Interviewer: A methionine sits amid the hydrophobic side chains on one helical face of our target, restriction endonuclease subunit S from Bacillota, or possibly one domain of it. The target sequence is: MVDFRTYEVVKLEDVAEYARAKQGKIYPAGTSTLQISATRGGIGFLSEPGYVHTKNVAIIPQAGIDPLYFNIAMQRNIDLFMHKYATGINIQEHEVGKFPIYLHDYETQKAIVAMFRQLEHEMEVERDTVNALKDLKSNTLKNMFV

The starting design, a 68-residue minibinder, is: MLEILKQDIKEILKKSGASDKLDKVVDIFARFIPEDGDDDDDDDEDDVDLFAIIVKEALKRYKRRSKQ

A model of the two together, with the target as the first chain:
């Protein structure tokens, strides 16, 4: 049974590998990023393998944690983290390990990701429908003038 | 809980210019959130911030894609 109210409070360092991003390194899909230099708490996510700017810490959650779920969990607590650990516009790399994660069980993680994916899908479908209607309208006008 | 969540989602969507999406967002969440009674428990407020973050992040990613 899915229960969104049941979670553990864990530290990022206990459930993920993290280190400041290295120039030229390709990070896997599912990597979360947290900007620690000249930052307002920017969090990113790699949907595909890619590079991460050296201003960021690259964060890879352990097996058994859905990477997109983990990114959402970071977004949830970023303000709490920044309030406690940011020093001006910088965060110390080792402090990233102390980032609080409200960790749900795997079934609940899947439900959260499913909700997010459904929201994305509905927004994309509406855009595609508008574009298809525009194309149909344009083709109809062209046929009328022949 | 769903009624409290609906008001918060409505406000988020209004700020983003997406008020026309409210019914669809509520329908999606209704599939995953158990029916709740009238409940003043603080635990419901914790769940609301989770679902608010989910909506906000989906909107940010959609807007980013729309610009490209």
């Amino acid at each position: 049974m899915v229960d969104f109210r049941t979670y553990e409070v864990v530290k990022l360092e206990d459930v993920a590998e993290y280190a400041r991003a290295k120039q030229g390194k390709i990070y896997p899909a599912g990597t979360s990023t947290l900007q620690i230099s000249a930052t307002r708490g920017g969090i990113g996510f790699l949907s595909e393998p890619g590079y991460v700017h050296t201003k960021n810490v690259a964060i890879i959650p352990q097996a058994g944690i859905d990477p997109l779920y983990f990114n959402i969990a970071m977004q949830r607590n970023i303000d709490l983290f920044m309030h406690k650990y940011a020093t001006g516009i910088n965060i110390q790399e080792h402090e990233v390990g102390k980032f609080p994660i409200y960790l749900h069980d795997y079934e609940t993680q899947k439900a959260i990701v499913a909700m997010f994916r459904q929201l994305e899908h509905e927004m994309e479908v509406e855009r595609d429908t508008v574009n298809a209607l525009k194309d149909l309208k344009s083709n109809t006008l062209k046929n009328m003038f022949v | 809980m769903l009624e409290i969540l609906k008001q918060d989602i409505k406000e988020i969507l209004k700020k983003s210019g997406a008020s026309d999406k409210l019914d669809k967002v509520v329908d999606i969440f209704a599939r995953f959130i158990p029916e709740d009674g009238d409940d003043d428990d603080d635990d419901d407020e914790d769940d609301v911030d989770l679902f608010a973050i989910i909506v906000k992040e989906a909107l940010k990613r959609y807007k980013r894609r729309s610009k490209q």

How do they meet?

Designer: That is the target's Met115. The binder's second and third helices cover it and the target's Phe4, Ile112, Phe116, Leu119 and Met123, with charged residues around the rim. All structures and outcomes here are computed predictions, and no binding has been measured. Each trial is compared with the parent, the best design so far.

Interviewer: The first trial is Tyr62His, in the binder's third helix, where the tyrosine rests on the target's Met123.

Designer: It is predicted to be harmless, and the parent stays. Histidine keeps Met123 and also reaches the target's Arg127, so a smaller ring seems adequate here.

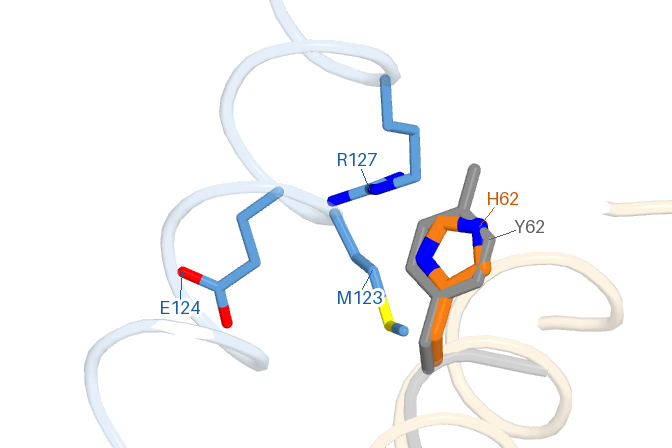
Tyr62His beside Met123, Glu124 and Arg127, with the old side chain gray, the new one orange and target residues blue. Throughout, dashed lines are the polar contacts of just the one model drawn; the text follows the consensus of the predictions, so the two can differ.

Interviewer: What about Lys21Met, in the second helix? The lysine lies against the target's Met123 and forms a salt bridge with its Glu126.

Designer: That is expected to enhance affinity, and it becomes the parent. Methionine gives up the bridge but touches both residues and the target's Glu122. Nonpolar contact probably matters more here than an exposed charge pair.

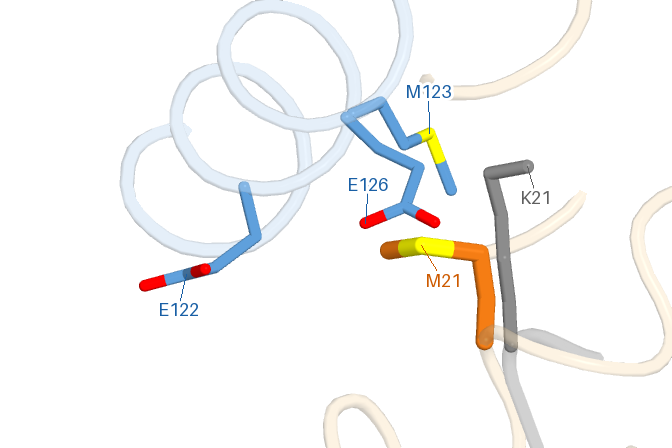
Lys21Met with target residues Glu122, Met123 and Glu126.

Interviewer: Next is Asp38Asn + Asp46Gln + Tyr62His. Asp38 is in a loop without steady target contact, and third-helix Asp46 hydrogen-bonds to the target's Tyr7 and, through backbone, Arg76. Tyr62 now touches the target's Met123, Glu124 and Arg127, hydrogen-bonding to the arginine.

Designer: The combination scores above the parent and is carried forward. Asn38 stays unengaged, Gln46 keeps the backbone bond, His62 retains Met123 and Arg127, and the binder's Asp49 gains a salt bridge to Arg76. Since histidine alone made no difference earlier, thinning the binder's crowded negative charges may be what helps.

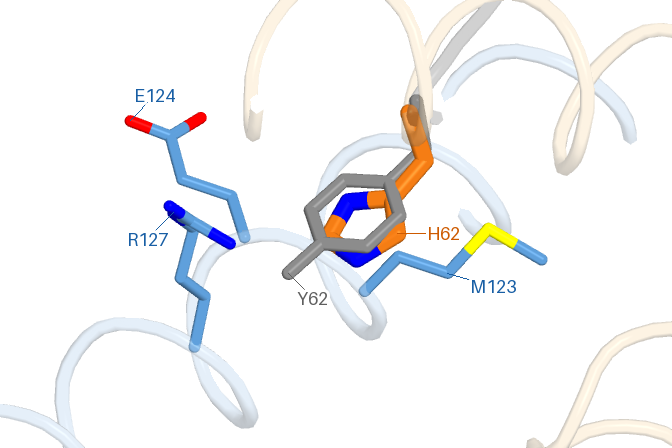
Tyr62His with target residues Met123, Glu124 and Arg127.

Interviewer: And Ala58Ser + Arg61Trp, in the third helix? The alanine nestles among the target's Phe116, Leu119 and Met123. The arginine touches its Phe45 and Phe116 and pairs with Glu120.

Designer: Predicted affinity is about unchanged, so neither is kept. Serine has alanine's neighbors, while tryptophan trades the salt bridge for contact with the target's Leu68. Gains and losses may cancel.

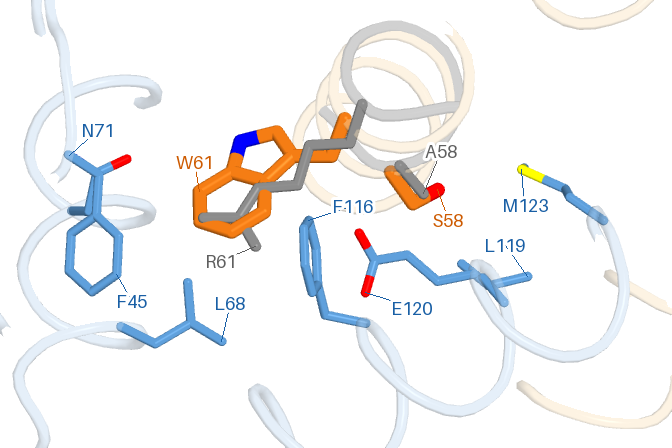
Arg61Trp + Ala58Ser with target residues including Phe45, Leu68, Phe116 and Glu120.

Interviewer: Take Val55Leu + Ser66Val, in the same helix. Val55 only grazes the target's Leu119, and Ser66 makes a backbone hydrogen bond to its Arg127.

Designer: The pair is predicted to stabilize the complex and joins the parent. Leu55 settles against Leu119, and Val66 lies along Arg127. Leucine's longer reach plausibly closes a gap, though either mutation could be responsible.

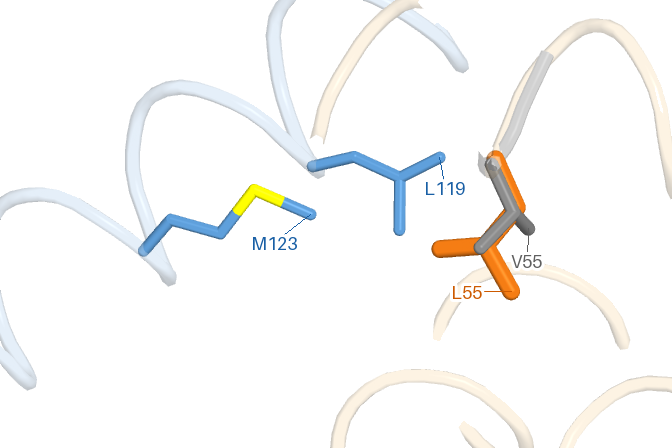
Val55Leu with target residues Leu119 and Met123.

Interviewer: What does Ala58Val do, where alanine meets the target's Phe116, Leu119 and Met123?

Designer: It scores level with the parent and is set aside. Valine touches the target's Glu120 instead of Met123, and the binder's Leu55 loses Leu119. The added bulk appears merely to redistribute contacts.

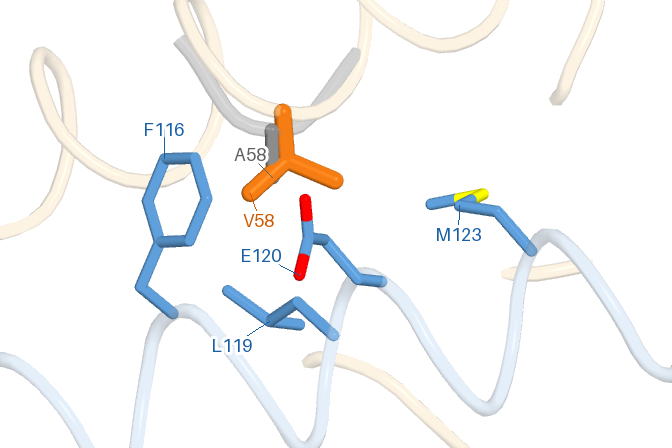
Ala58Val with target residues Phe116, Leu119, Glu120 and Met123.

Interviewer: Then Asp20His, in the second helix. The aspartate sits near a like charge, the target's Glu126.

Designer: No real change in affinity is expected, and Asp20 remains. Histidine replaces the repulsion with a hydrogen bond to Glu126, but water may screen this edge enough that neither matters much.

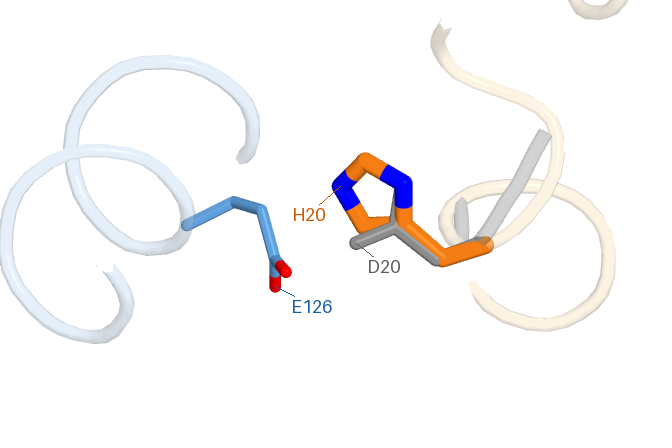
Asp20His with target residue Glu126.

Interviewer: How about Val25Ile + Leu55Tyr? These residues contact the target's Leu119 from the second and third helices.

Designer: They are predicted to destabilize the complex severely and are dropped. Ile25 still meets Leu119, but Tyr55 shifts to the target's Met123, and the binder's Asp49 loses its bridge to Arg76. A large ring with a hydroxyl may fit poorly between the helices, although isoleucine could add crowding.

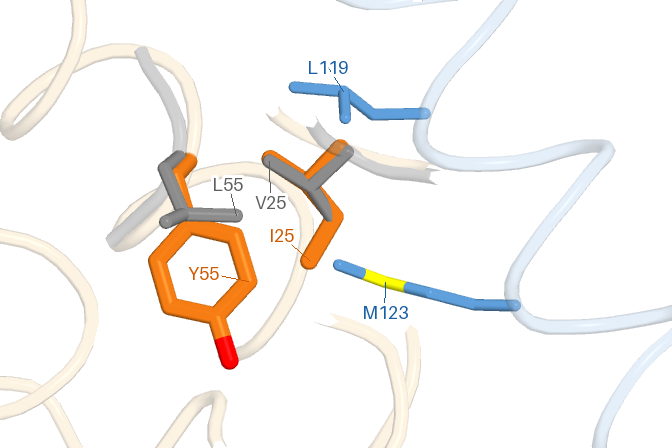
Leu55Tyr + Val25Ile with target residues Leu119 and Met123.

Interviewer: Now Ile28Val + Asp47Val. Second-helix Ile28 touches the target's Gln118, Leu119 and Glu122, and third-helix Asp47 lies against its Phe4 and Arg5.

Designer: This trial is predicted to be helpful, giving a new parent. Val28 lets go of Glu122, and Val47 keeps both neighbors. The binder's Asp44 gains a salt bridge to Arg5, while Asp49 loses its own to Arg76. Valine probably suits the ring of Phe4 better than a carboxylate does, but the mutations aren't separated.

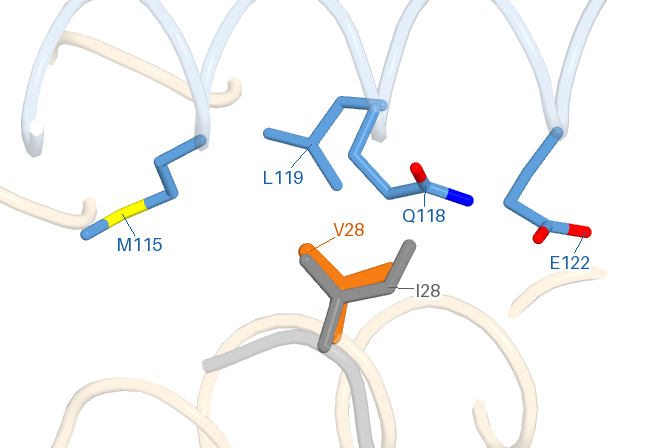
Ile28Val with target residues Met115, Gln118, Leu119 and Glu122.

Interviewer: Consider Val28Leu + Phe32Ile + Arg65Gln. Val28 touches the target's Gln118 and Leu119, and second-helix Phe32 spans its Phe4, Ala111, Ala114 and Met115. Third-helix Arg65 pairs with the target's Glu124.

Designer: The set scores far below the parent, which stands. Leu28 keeps the same partners, but Ile32 misses both alanines and Gln65 only brushes the target's Glu120 and Glu124. Small alanines leave a shallow surface that a broad ring may cover best, and the lost bridge could also contribute.

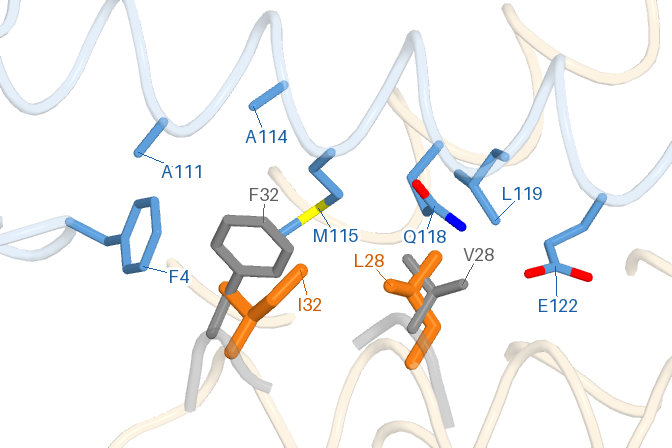
Phe32Ile + Val28Leu with target residues including Phe4, Ala111, Ala114, Met115 and Leu119.

Interviewer: What of Asp36Glu + Gln46Trp + Ile54Met? Loop residue Asp36 has no lasting target contact, and Gln46 now hydrogen-bonds to the target's Tyr7. Ile54, in the third helix, sits on the target's Ile112, Met115 and Phe116.

Designer: They are expected to reduce affinity and aren't adopted. Glu36 stays free, Trp46 loses the hydrogen bond while spreading over the target's Tyr7, Arg76, Tyr102 and His104, and Met54 adds its Ile72. Yet the binder's Val25, Phe32 and Leu50 each lose a contact, suggesting that the new side chains disturb the central fit.

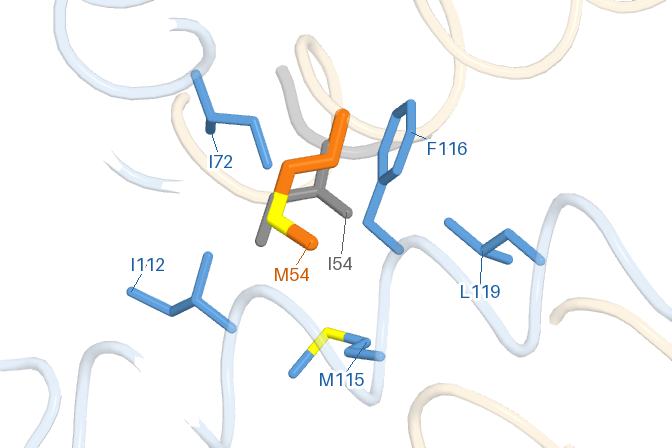
Ile54Met with target residues including Ile72, Ile112, Met115 and Phe116.

Interviewer: And Phe32Val + Gln46Trp + Ile54Leu? Again, Phe32 covers the target's Phe4, Met115 and the alanines, Gln46 bonds to its Tyr7, and Ile54 meets its Ile112, Met115 and Phe116.

Designer: A large drop in affinity is expected, so the parent is retained. Val32 loses the alanines, Trp46 again spreads widely, and Leu54 adds the target's Ile72, while the binder's Val47 and Leu55 slip off their hydrophobic partners. Removing the ring at 32 is a recurring suspect, but hasn't been isolated.

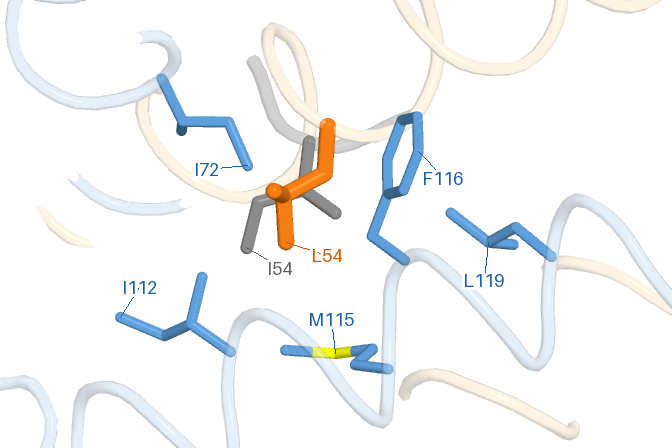
Ile54Leu with target residues including Ile72, Ile112, Met115 and Phe116.

Interviewer: Next comes Val26Ile + Asp44Asn. Second-helix Val26 has no regular target partner, and third-helix Asp44 forms a salt bridge with the target's Arg5.

Designer: Both together are predicted to be harmless, without displacing the parent. Neither new residue holds a target contact, so that peripheral bridge looks dispensable.

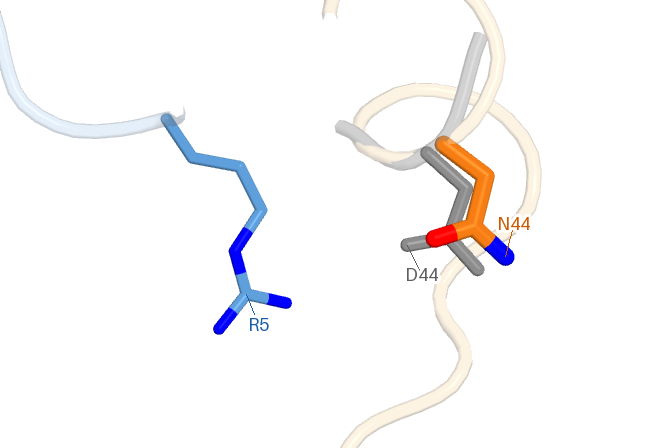
Asp44Asn with target residue Arg5.

Interviewer: Does Glu11Arg matter? The glutamate is in the first helix, clear of the target.

Designer: It scores about the same as the parent and isn't kept. Arginine makes no steady contact either, which probably explains why reversing the charge does so little.

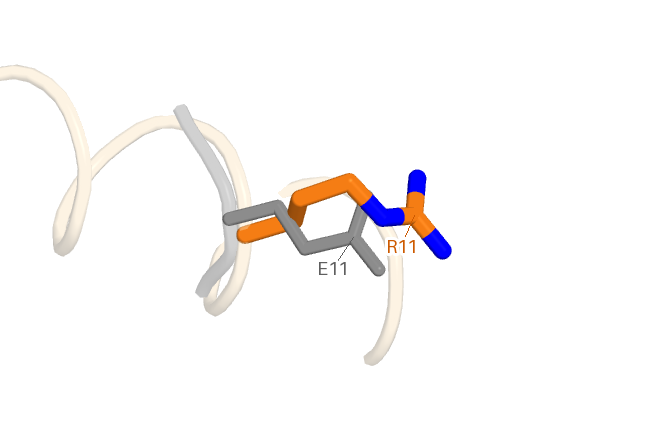
Glu11Arg, with no target residue close enough to be drawn.

Interviewer: Take Ile53Thr + Ile54Val + Ala58Val, along the third helix. Ile53 lies on the target's Gln75 and Arg76, Ile54 on its Ile112, Met115 and Phe116, and Ala58 on its Phe116, Leu119 and Met123.

Designer: The complex is predicted to be about as stable as before, and the parent carries on. Thr53 keeps its polar neighbors, Val54 exchanges Ile112 for the target's Ile72, and Val58 exchanges Met123 for its Glu120. Valine shares isoleucine's branching near the backbone, which may be why position 54 accepts it.

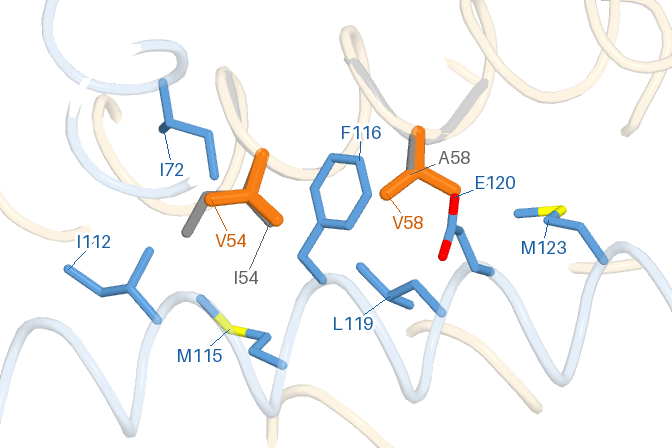
Ile54Val + Ala58Val with target residues including Ile72, Ile112, Met115, Phe116 and Leu119.

Interviewer: What about Ala58Val alone on this parent, with alanine still against the target's Phe116, Leu119 and Met123?

Designer: Again it is predicted to be harmless, and alanine stays. Valine reaches the target's Glu120, but the binder's Ile54 loses Met115 and Leu55 loses Leu119. It seems to fit at its neighbors' expense.

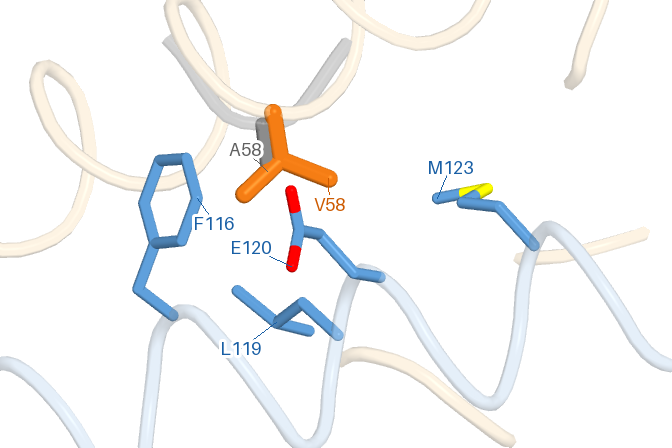
Ala58Val with target residues Phe116, Leu119, Glu120 and Met123.

Interviewer: Then Asp20Pro + Leu55Ile + Leu59Phe. Asp20 is near the target's Glu126, Leu55 contacts its Leu119, and third-helix Leu59 contacts its Met123.

Designer: That is predicted to be very harmful and is discarded. Pro20 and Ile55 scarcely reach their partners. Phe59 keeps Met123, but the binder's Leu50 loses the target's Phe4 and Ile112. Proline may distort the helix, isoleucine may lack leucine's reach, or the ring may wedge the surfaces apart.

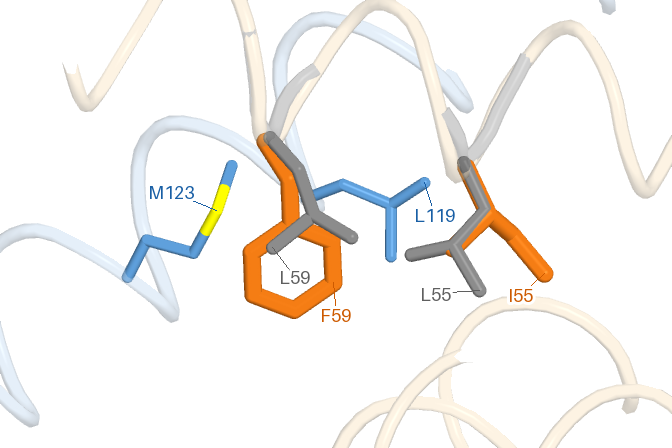
Leu55Ile + Leu59Phe with target residues Leu119 and Met123.

Interviewer: And Phe29Ile + Ile54Phe? Second-helix Phe29 rests on the target's Met115 and Leu119, and Ile54 on its Ile112, Met115 and Phe116.

Designer: The pair scores far below the parent and is rejected. The prediction cannot place the binder reliably, so no contacts explain the result. Moving a ring from one helix to the other may spoil the fit around Met115.

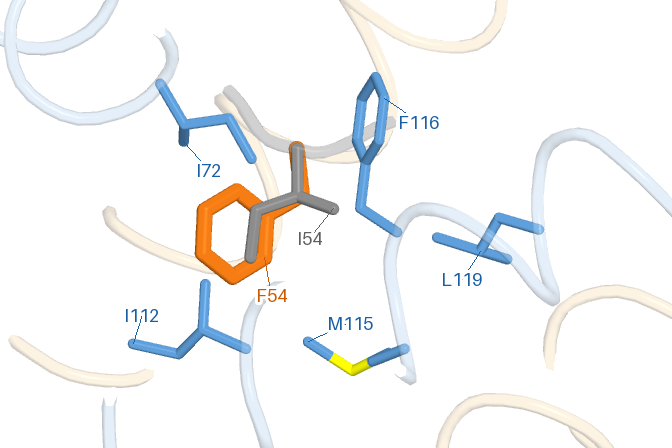
Ile54Phe with target residues including Ile112, Met115, Phe116 and Leu119.

Interviewer: Which design is best overall?

Designer: The parent carrying Lys21Met + Ile28Val + Asp38Asn + Asp46Gln + Asp47Val + Val55Leu + Tyr62His + Ser66Val. It scores far above the start, with a confidently predicted interface. Its sequence is: MLEILKQDIKEILKKSGASDMLDKVVDVFARFIPEDGNDDDDDDEQVVDLFAIILKEALKRHKRRVKQ

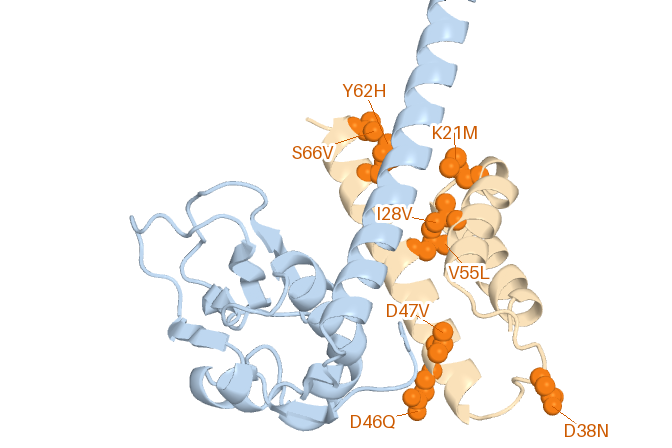
The final complex, with the target pale blue, the binder pale orange and side chains that differ from the start as orange spheres.

Interviewer: So what does this target want from a binder?

Designer: The predictions favor a closely fitted hydrophobic core. The binder's Phe29, Phe32 and Phe51 surround the target's Met115, with Leu50 and a compact, branched Ile54 covering its Ile112. Val25, Val28 and Leu55 enclose the target's Leu119, and position 58 accepts alanine, serine or valine. At the ends, they favor Met21 beside the target's Met123 and valine at 47 and 66, though only methionine's benefit is isolated.

Polar residues such as Gln46, Glu57, Arg61 and Arg65 complement the rim, but the charges at 20 and 44 seem to matter little. The predictions argue against shrinking the rings at 29 and 32, placing aromatics at 46, 54, 55 or 59, and putting proline at 20, although all those warnings come from combined mutations. Throughout, they favor side chains that fill a gap without displacing their neighbors.